Design review of an antibody Fv against a bacterial cyclophilin-like domain-containing protein

The starting design was an antibody Fv: VH: QVQLQESGPGLVKPSETLSLTCAVSGHSIEGEDVFGWIRQPPGRGLEWIGSIAVDGSTLTNPSLKSRATISVDTSKNQFSLKLNSVTAADTAVYYCARNLLGYRTLEYWGQGTLVTVSS VL: DIQLTQSPSFLSASVGDRVTIICRASQGITHNLAWYQQKPGKAPKLLIYAADELQSGVPSRFSGSGSGTEFTLTISSLQPEDFATYYCQQWDNLRITFGQGTKVEIK

Its target was a bacterial cyclophilin-like domain-containing protein: MNKLIITFMICFFSIVSYAKDNQTMTDVQIKLIMNDKIVTATLVDNETTRDFIKLLPLNLTLEDYANTEKISNLPKKLSTKGVPAGYTPSKGDIAYYAPWGNLAIFHKNFSYSRGLVILAKLDSDIELFEVQGSINVKIELIK

This is the structural model for those sequences.
Amino acid sequence: MNKLIITFMICFFSIVSYAKDNQTMTDVQIKLIMNDKIVTATLVDNETTRDFIKLLPLNLTLEDYANTEKISNLPKKLSTKGVPAGYTPSKGDIAYYAPWGNLAIFHKNFSYSRGLVILAKLDSDIELFEVQGSINVKIELIK
Amino acid sequence: QVQLQESGPGLVKPSETLSLTCAVSGHSIEGEDVFGWIRQPPGRGLEWIGSIAVDGSTLTNPSLKSRATISVDTSKNQFSLKLNSVTAADTAVYYCARNLLGYRTLEYWGQGTLVTVSS
Amino acid sequence: DIQLTQSPSFLSASVGDRVTIICRASQGITHNLAWYQQKPGKAPKLLIYAADELQSGVPSRFSGSGSGTEFTLTISSLQPEDFATYYCQQWDNLRITFGQGTKVEIK
């Protein structure tokens, strides 16, 4: 009687612990603070994103590039180990572009780019990044 | 080891187009590579002209953006510079280079080629 | 535009001396700074990137430090082969600029 109950409880705790650790990576959000406005984005879990998180909080000046995106240098190169060779970005994507070592926030769809790694997707307010001109942003993890 | 070598005419007339090619050897141009052009007038400092990633994305010195075109040809393992409407102020040693991956620093440089703009 | 000003423009030092070259940026650039060595008739050679990272194959007597607006290249014990012109370089989001150079002469 008592041994069966203990065995079941041990297995249950192990399963719950394992699932909890996995879920913390799939639900992580960041906030982008721009003057009086806050925009959130949901992280995509990969090797590059885990490196990106280590840089936060970041103060960046976003600049226009190619009328499709805002870009800013990152202070350190991120690991691209184990990530796809590239991808096709969608409007609202936040990505790392390995060749230049920059963050990119897409406010338009763009063609397949080798060396581009998805980091996050904006949850809303994509149009705030369409405004021409530099944007100062602070990026922080949401706890 | 990666080697870069510039080629092109050493003498260009004013108002004409300066055209240079950089051959890459010891390395096949890969999708994450970034290449740049830098020049140095005789006895003067370094000036960045522009850079290109293999996907064709470019950054160009604003002072030269209206005149400079940079391109990459992966099938020939080469990249190129065209500078339109040259003047004597464009006389310089021209270097091609490859970036350190993930940075905008120049890890490998060609030997440089002097281009003189003269009537 | 971010302007880089190097000091001194020229220096003369003896073998074994500690040499310090300063690069000042007109605006803060955090750690986006590199140092190059150029010998007469040769292309520049990358020494330091990201302010303080030593490039592979560069002797450990070279080091970089600083952040924001002031950066330093140090040669801890000057060698005869270190006479050259040294350039700092920054990169911002859209461009690369270089300092005007510092010529180092061996006494």

Every structure and outcome here was computed, with no assay behind it. Numbering is sequential along each chain; binder residues are marked heavy or light, and unmarked residues are the target's.

Initially, CDR-H1 and CDR-H2 lay against Tyr65, Tyr97, Pro99, Trp100 and Gly115. CDR-H3 reached Asn73, Lys77, Ala98 and Trp100, while CDR-L3 met the strands carrying Thr61, Glu63, Ser72 and Asn73. Each step altered the incumbent, the best design so far.

Step 1 was heavy Gly31→Asn/light Leu94→Met; relative to the incumbent, predicted binding deteriorated sharply. The glycine had grazed Pro99 and Arg114, and the leucine had rested against Glu63. The variant could not be placed reliably, so no new contacts explained the loss.

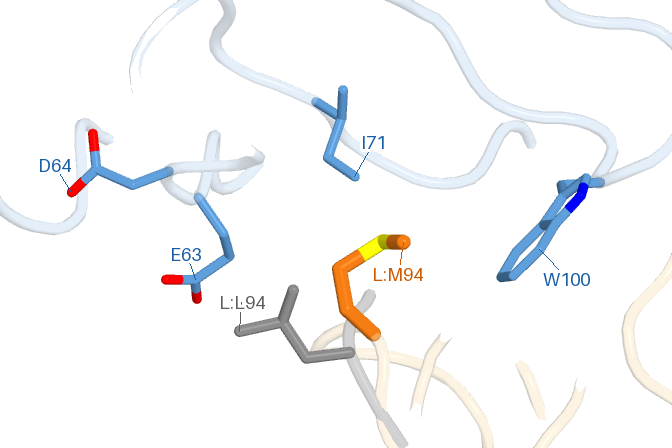
Light Leu94→Met, old side chain gray and new orange, with target Glu63, Asp64, Ile71 and Trp100 in blue. Throughout, dashed lines are the polar contacts of just the one model drawn; the text follows the consensus of the predictions, so the two can differ.

Step 2 made heavy Thr58→Leu/light Asn32→Phe, and the computed consequence was a gain, giving a new incumbent. In CDR-L1, the asparagine had only brushed Asn73 and Leu74, whereas phenylalanine packed against both and Pro75, plausibly burying more surface. Heavy position 58 kept its backbone hydrogen bond to Tyr65, and neighbouring heavy Ser57 settled against Tyr97. Neither swap was tested alone.

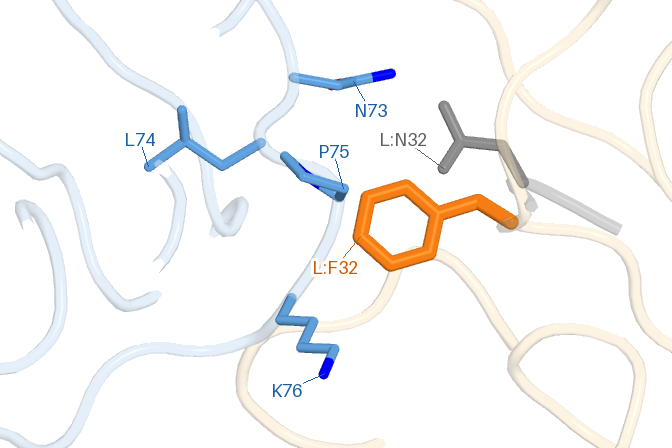
Light Asn32→Phe with target Asn73, Leu74, Pro75 and Lys76.

In step 3, the heavy Leu101→Pro/heavy Arg104→Asn/light His31→Ile variant was a keeper, predicted to bind better. Both CDR-H3 swaps gave up hydrogen bonds, to Lys77 and Asn73 respectively, but heavy Tyr103 gained one to the Lys77 backbone and light Trp91 one to Asn73. Light Ile31 found Pro75, where histidine had made no lasting contact. Together, the added nonpolar packing and rearranged bonds may have outweighed the losses.

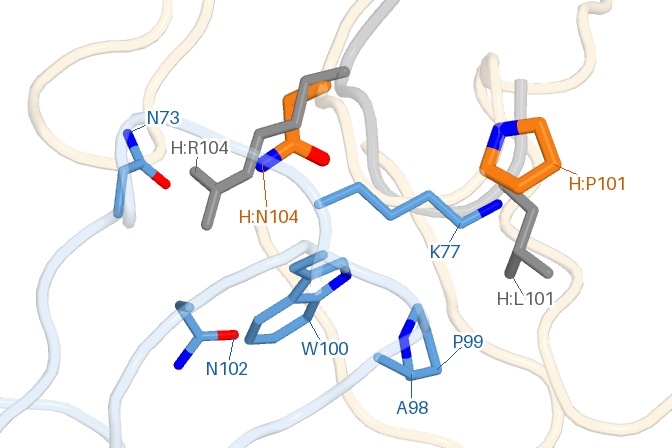
Heavy Arg104→Asn/heavy Leu101→Pro with target Asn73, Lys77 and Trp100.

The call for step 4, heavy Ala53→Val/heavy Tyr103→Ala/light Asp92→Asn, was that modelled binding went down. Valine added Pro99 and Trp100 to alanine's contact with Tyr97, and the light Asn92 backbone bonded to Asn73. However, heavy position 103 lost its hold on Lys77, and heavy Asp55 and heavy Ser57 lost hydrogen bonds to Tyr97, which probably cost more.

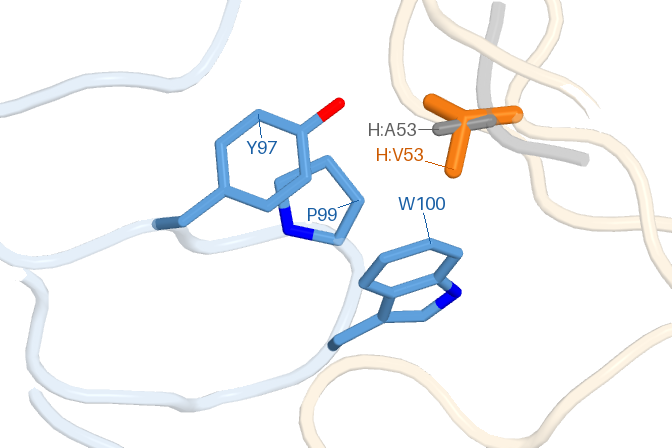
Heavy Ala53→Val with target Tyr97, Pro99 and Trp100.

When step 5 introduced heavy Ala53→Leu/light Phe32→Leu/light Asp92→Thr, the prediction was much looser binding. Heavy Leu53 spread across Tyr97, Pro99 and Trp100, but the nearby hydrogen bonds to Tyr97 again disappeared. Light Leu32 kept Asn73 while losing Leu74 and Pro75, suggesting that the larger ring covered this patch better. Light position 92 stayed marginal at Asn73.

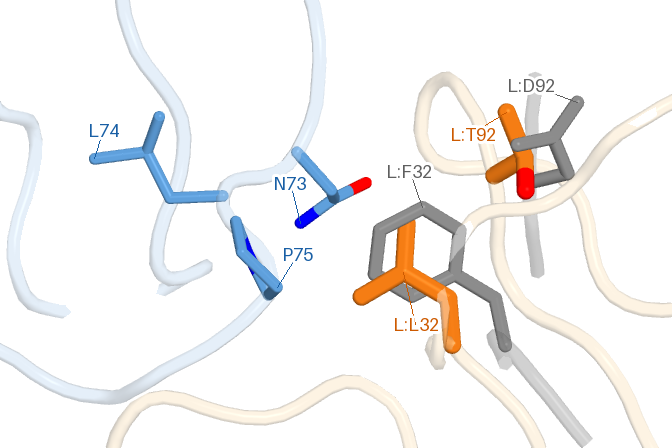
Light Phe32→Leu/light Asp92→Thr with target Asn73, Leu74 and Pro75.

Step 6 was heavy Ala53→Leu/heavy Leu59→Arg/light Asp92→His; predicted binding improved, and this became the incumbent. The pose shifted. Where heavy Leu59 had lain against Tyr65 and Trp100, arginine kept Trp100 and hydrogen-bonded to Asn73 and Asn102, as suits a long side chain with a polar tip. Light His92 exchanged a faint contact with Asn73 for packing against Leu60 and a bond to the Asn59 backbone. Heavy Leu53 again covered Tyr97, Pro99 and Trp100, but having appeared in both a loss and a gain, its own worth remained unclear.

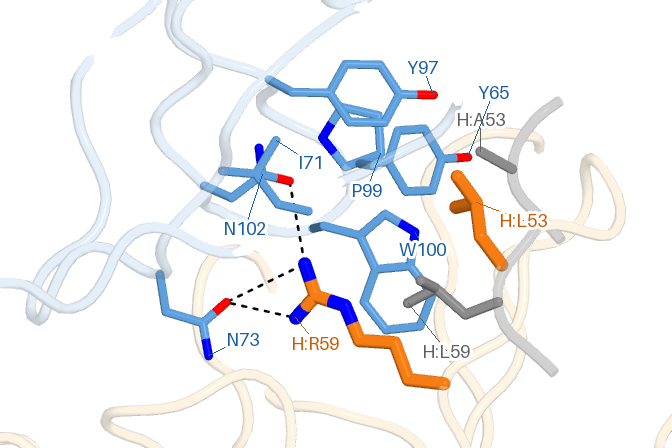
Heavy Leu59→Arg/heavy Ala53→Leu with target Tyr65, Asn73, Tyr97, Pro99, Trp100 and Asn102.

Step 7 made heavy Asn104→Val/light Ile31→Phe/light Asn93→His, and the computed consequence was a large loss. The outgoing residues had, respectively, bonded to the Trp100 backbone, leaned on Pro75 and Lys76, and made a backbone bond to Asn73. Valine's side chain cannot hydrogen-bond and phenylalanine might crowd the loop, but no dependable pose emerged to check either idea.

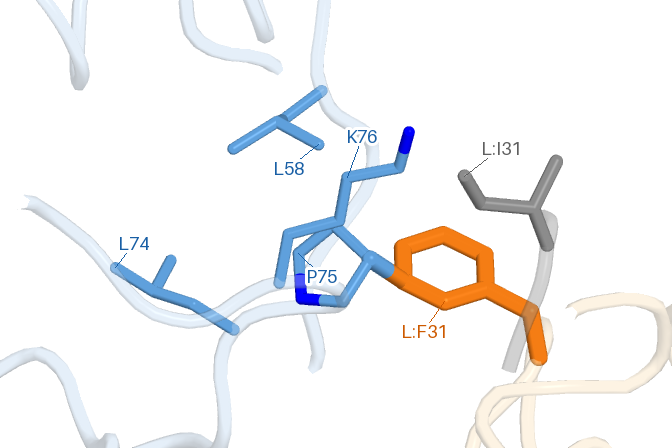
Light Ile31→Phe with target Leu58, Leu74, Pro75 and Lys76.

In step 8, the heavy Ser51→Thr/heavy Tyr103→Leu/light Leu94→Asp variant was dropped, predicted to bind far worse. The serine had contacted Trp100, the tyrosine Lys76 and Lys77, and the leucine Glu63 and Ile71. The Fv now sat differently, with heavy Thr51 disengaged and both other new residues at Lys143. Repulsion between light Asp94 and Glu63 may have helped disfavour the old pose.

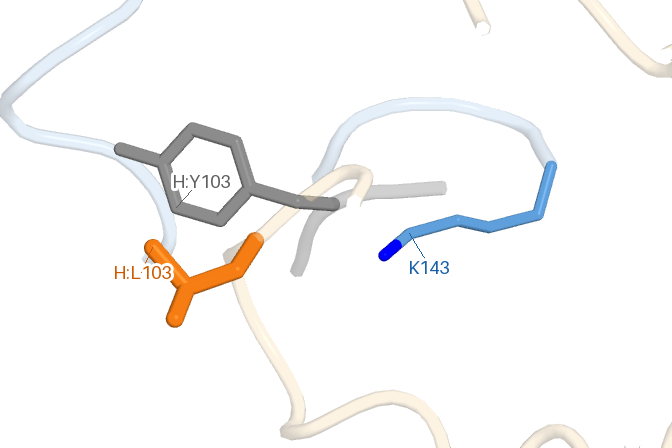
Heavy Tyr103→Leu with target Lys143, the old binder laid onto the new pose.

The call for step 9, heavy Arg59→Val/light Phe32→Tyr/light His92→Ser, was that modelled binding fell steeply. Light Tyr32 preserved most of the ring's packing and added a bond to the Asn73 backbone. Valine still met Trp100 but could not bond to Asn73 or Asn102, and serine let go of Asn59 and Leu60. The shortened side chains seemed the likelier cause.

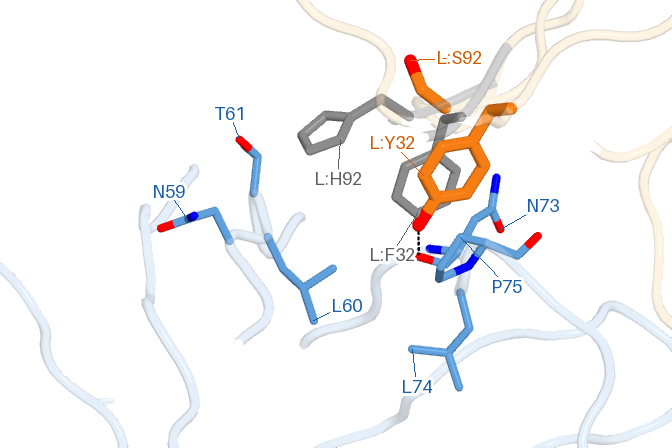
Light Phe32→Tyr/light His92→Ser with target Asn59, Leu60, Asn73, Leu74 and Pro75.

When step 10 introduced heavy Asn104→Thr/light Ile31→Val/light His92→Val, much weaker binding was predicted. Threonine lost the bond to the Trp100 backbone, light Val31 retained Pro75 but not Lys76, and light Val92 merely skimmed Asn73 instead of holding Asn59 and Leu60. These short, branched residues apparently lacked reach.

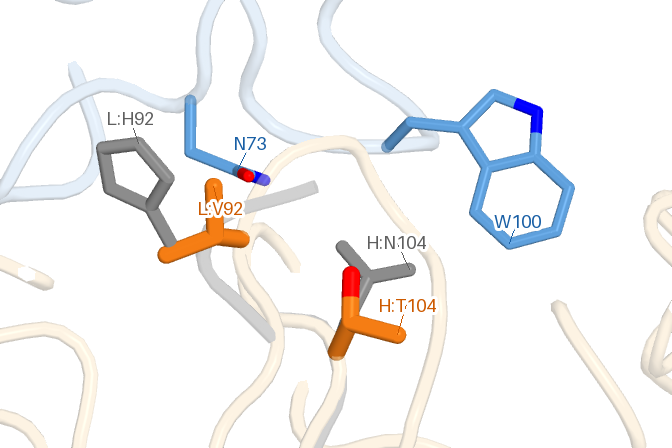
Light His92→Val/heavy Asn104→Thr with target Asn73 and Trp100, the old binder laid onto the new pose.

Step 11 was heavy Leu53→Met/heavy Arg59→Ile; against the incumbent, predicted binding deteriorated greatly. Methionine kept Tyr97 and Trp100 but lost Pro99. Isoleucine lay against Tyr65 and Trp100, like the original leucine, without arginine's bonds to Asn73 and Asn102. As in step 9, nonpolar bulk seemed a poor substitute for those bonds.

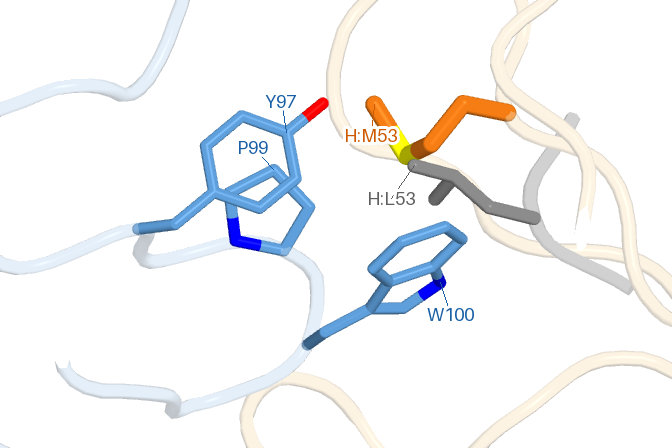
Heavy Leu53→Met with target Tyr97, Pro99 and Trp100.

Step 12 made heavy Asp55→Ser/heavy Gly102→Ile/heavy Tyr103→Asp, and the computed result was a severe loss. The outgoing aspartate had only grazed Tyr97, and the glycine Lys77, Ala98 and Gly101, but the tyrosine had lain along Lys76 and Lys77. Offering those lysines a negative charge did not rescue the combination. With no trustworthy pose, lost ring packing or a crowded CDR-H3 remained guesses.

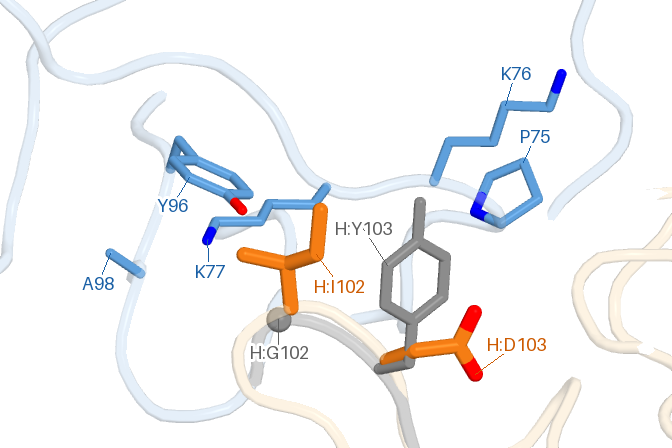
Heavy Tyr103→Asp/heavy Gly102→Ile with target Lys76, Lys77 and Ala98, the variant laid onto the earlier pose.

In step 13, the heavy Leu53→Trp/heavy Tyr103→Arg/light Phe32→Asp variant was discarded, expected to bind far worse. It replaced residues covering Tyr97, Pro99 and Trp100, the lysine pair, and the Leu60 and Pro75 patch, and its placement was uncertain. Excess bulk, positive charge beside lysines, and a carboxylate on nonpolar surface were all possible causes.

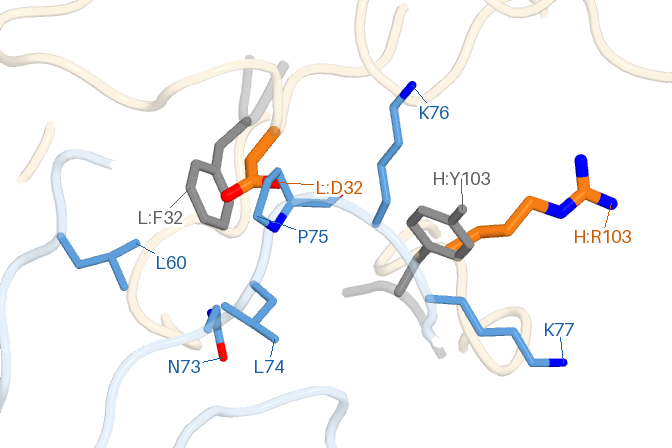
Heavy Tyr103→Arg/light Phe32→Asp with target Leu60, Pro75, Lys76 and Lys77, the variant laid onto the earlier pose.

The call for step 14, heavy Gly31→Asp/heavy Glu32→Tyr/light Asn93→Ser, was that modelled binding went up, making it the incumbent. Where glycine had held no steady contact, aspartate formed a salt bridge with Arg114. Tyrosine retained glutamate's contact with Pro99, extended to Gly115 and bonded to its backbone. Light position 93 kept its backbone bond to Asn73, so the contacts pointed to CDR-H1, although no swap was isolated.

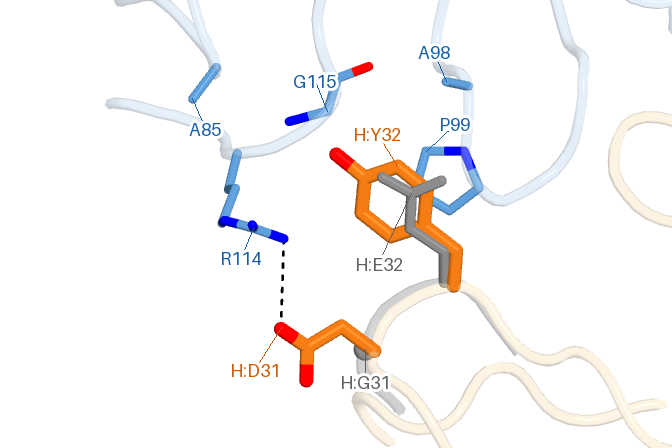
Heavy Glu32→Tyr/heavy Gly31→Asp with target Pro99, Arg114 and Gly115.

When step 15 introduced heavy Leu53→Phe/heavy Gly102→Ser, the prediction was far looser binding. Phenylalanine kept Pro99 and Trp100 but lost Tyr97, while serine firmed up glycine's faint contacts, meeting Lys77 and bonding to the Ala98 backbone. These changes did not explain so large a drop.

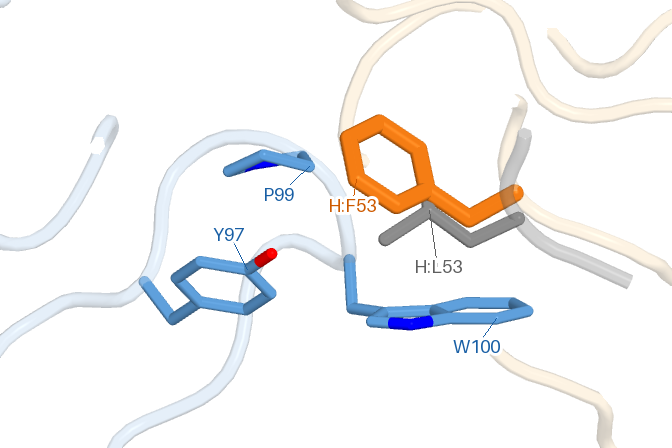
Heavy Leu53→Phe with target Tyr97, Pro99 and Trp100.

The best design came from step 14, carried the swaps of steps 2, 3, 6 and 14, and was predicted to bind far better than the start: VH: QVQLQESGPGLVKPSETLSLTCAVSGHSIEDYDVFGWIRQPPGRGLEWIGSILVDGSLRTNPSLKSRATISVDTSKNQFSLKLNSVTAADTAVYYCARNLPGYNTLEYWGQGTLVTVSS VL: DIQLTQSPSFLSASVGDRVTIICRASQGITIFLAWYQQKPGKAPKLLIYAADELQSGVPSRFSGSGSGTEFTLTISSLQPEDFATYYCQQWHSLRITFGQGTKVEIK

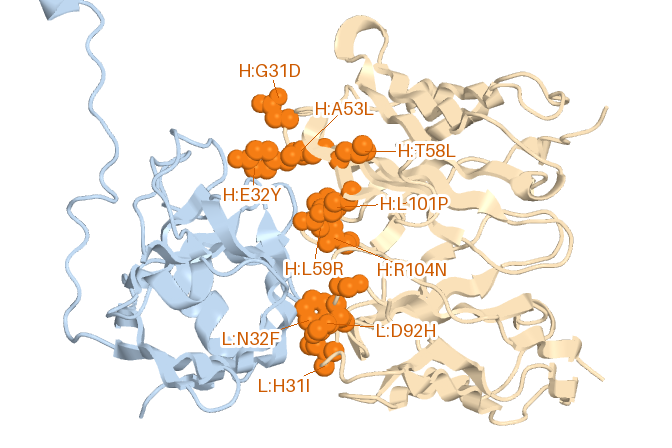
The whole final complex, target pale blue and binder pale orange, with side chains that differ from the start as orange spheres.

Because swaps always came in groups, preferences at single positions are inferences. The predictions favored covering the target's Asn73 to Lys77 stretch with aromatic rings at light 32 and heavy 103 and isoleucine at light 31. Around Trp100 they favored leucine at heavy 53, with polar arginine at heavy 59 and asparagine at heavy 104 bonding to Asn73. At the edges they favored light His92 at Asn59 and Leu60, nonpolar light Leu94 at Glu63 and Ile71, acidic heavy Asp31 facing Arg114, and aromatic heavy Tyr32 over Pro99 and Gly115. They disfavored combinations that removed heavy Tyr103, shortened heavy Arg59 or light His92, enlarged heavy Gly102, put a ring at heavy 53, or placed an acid at light 32 or light 94.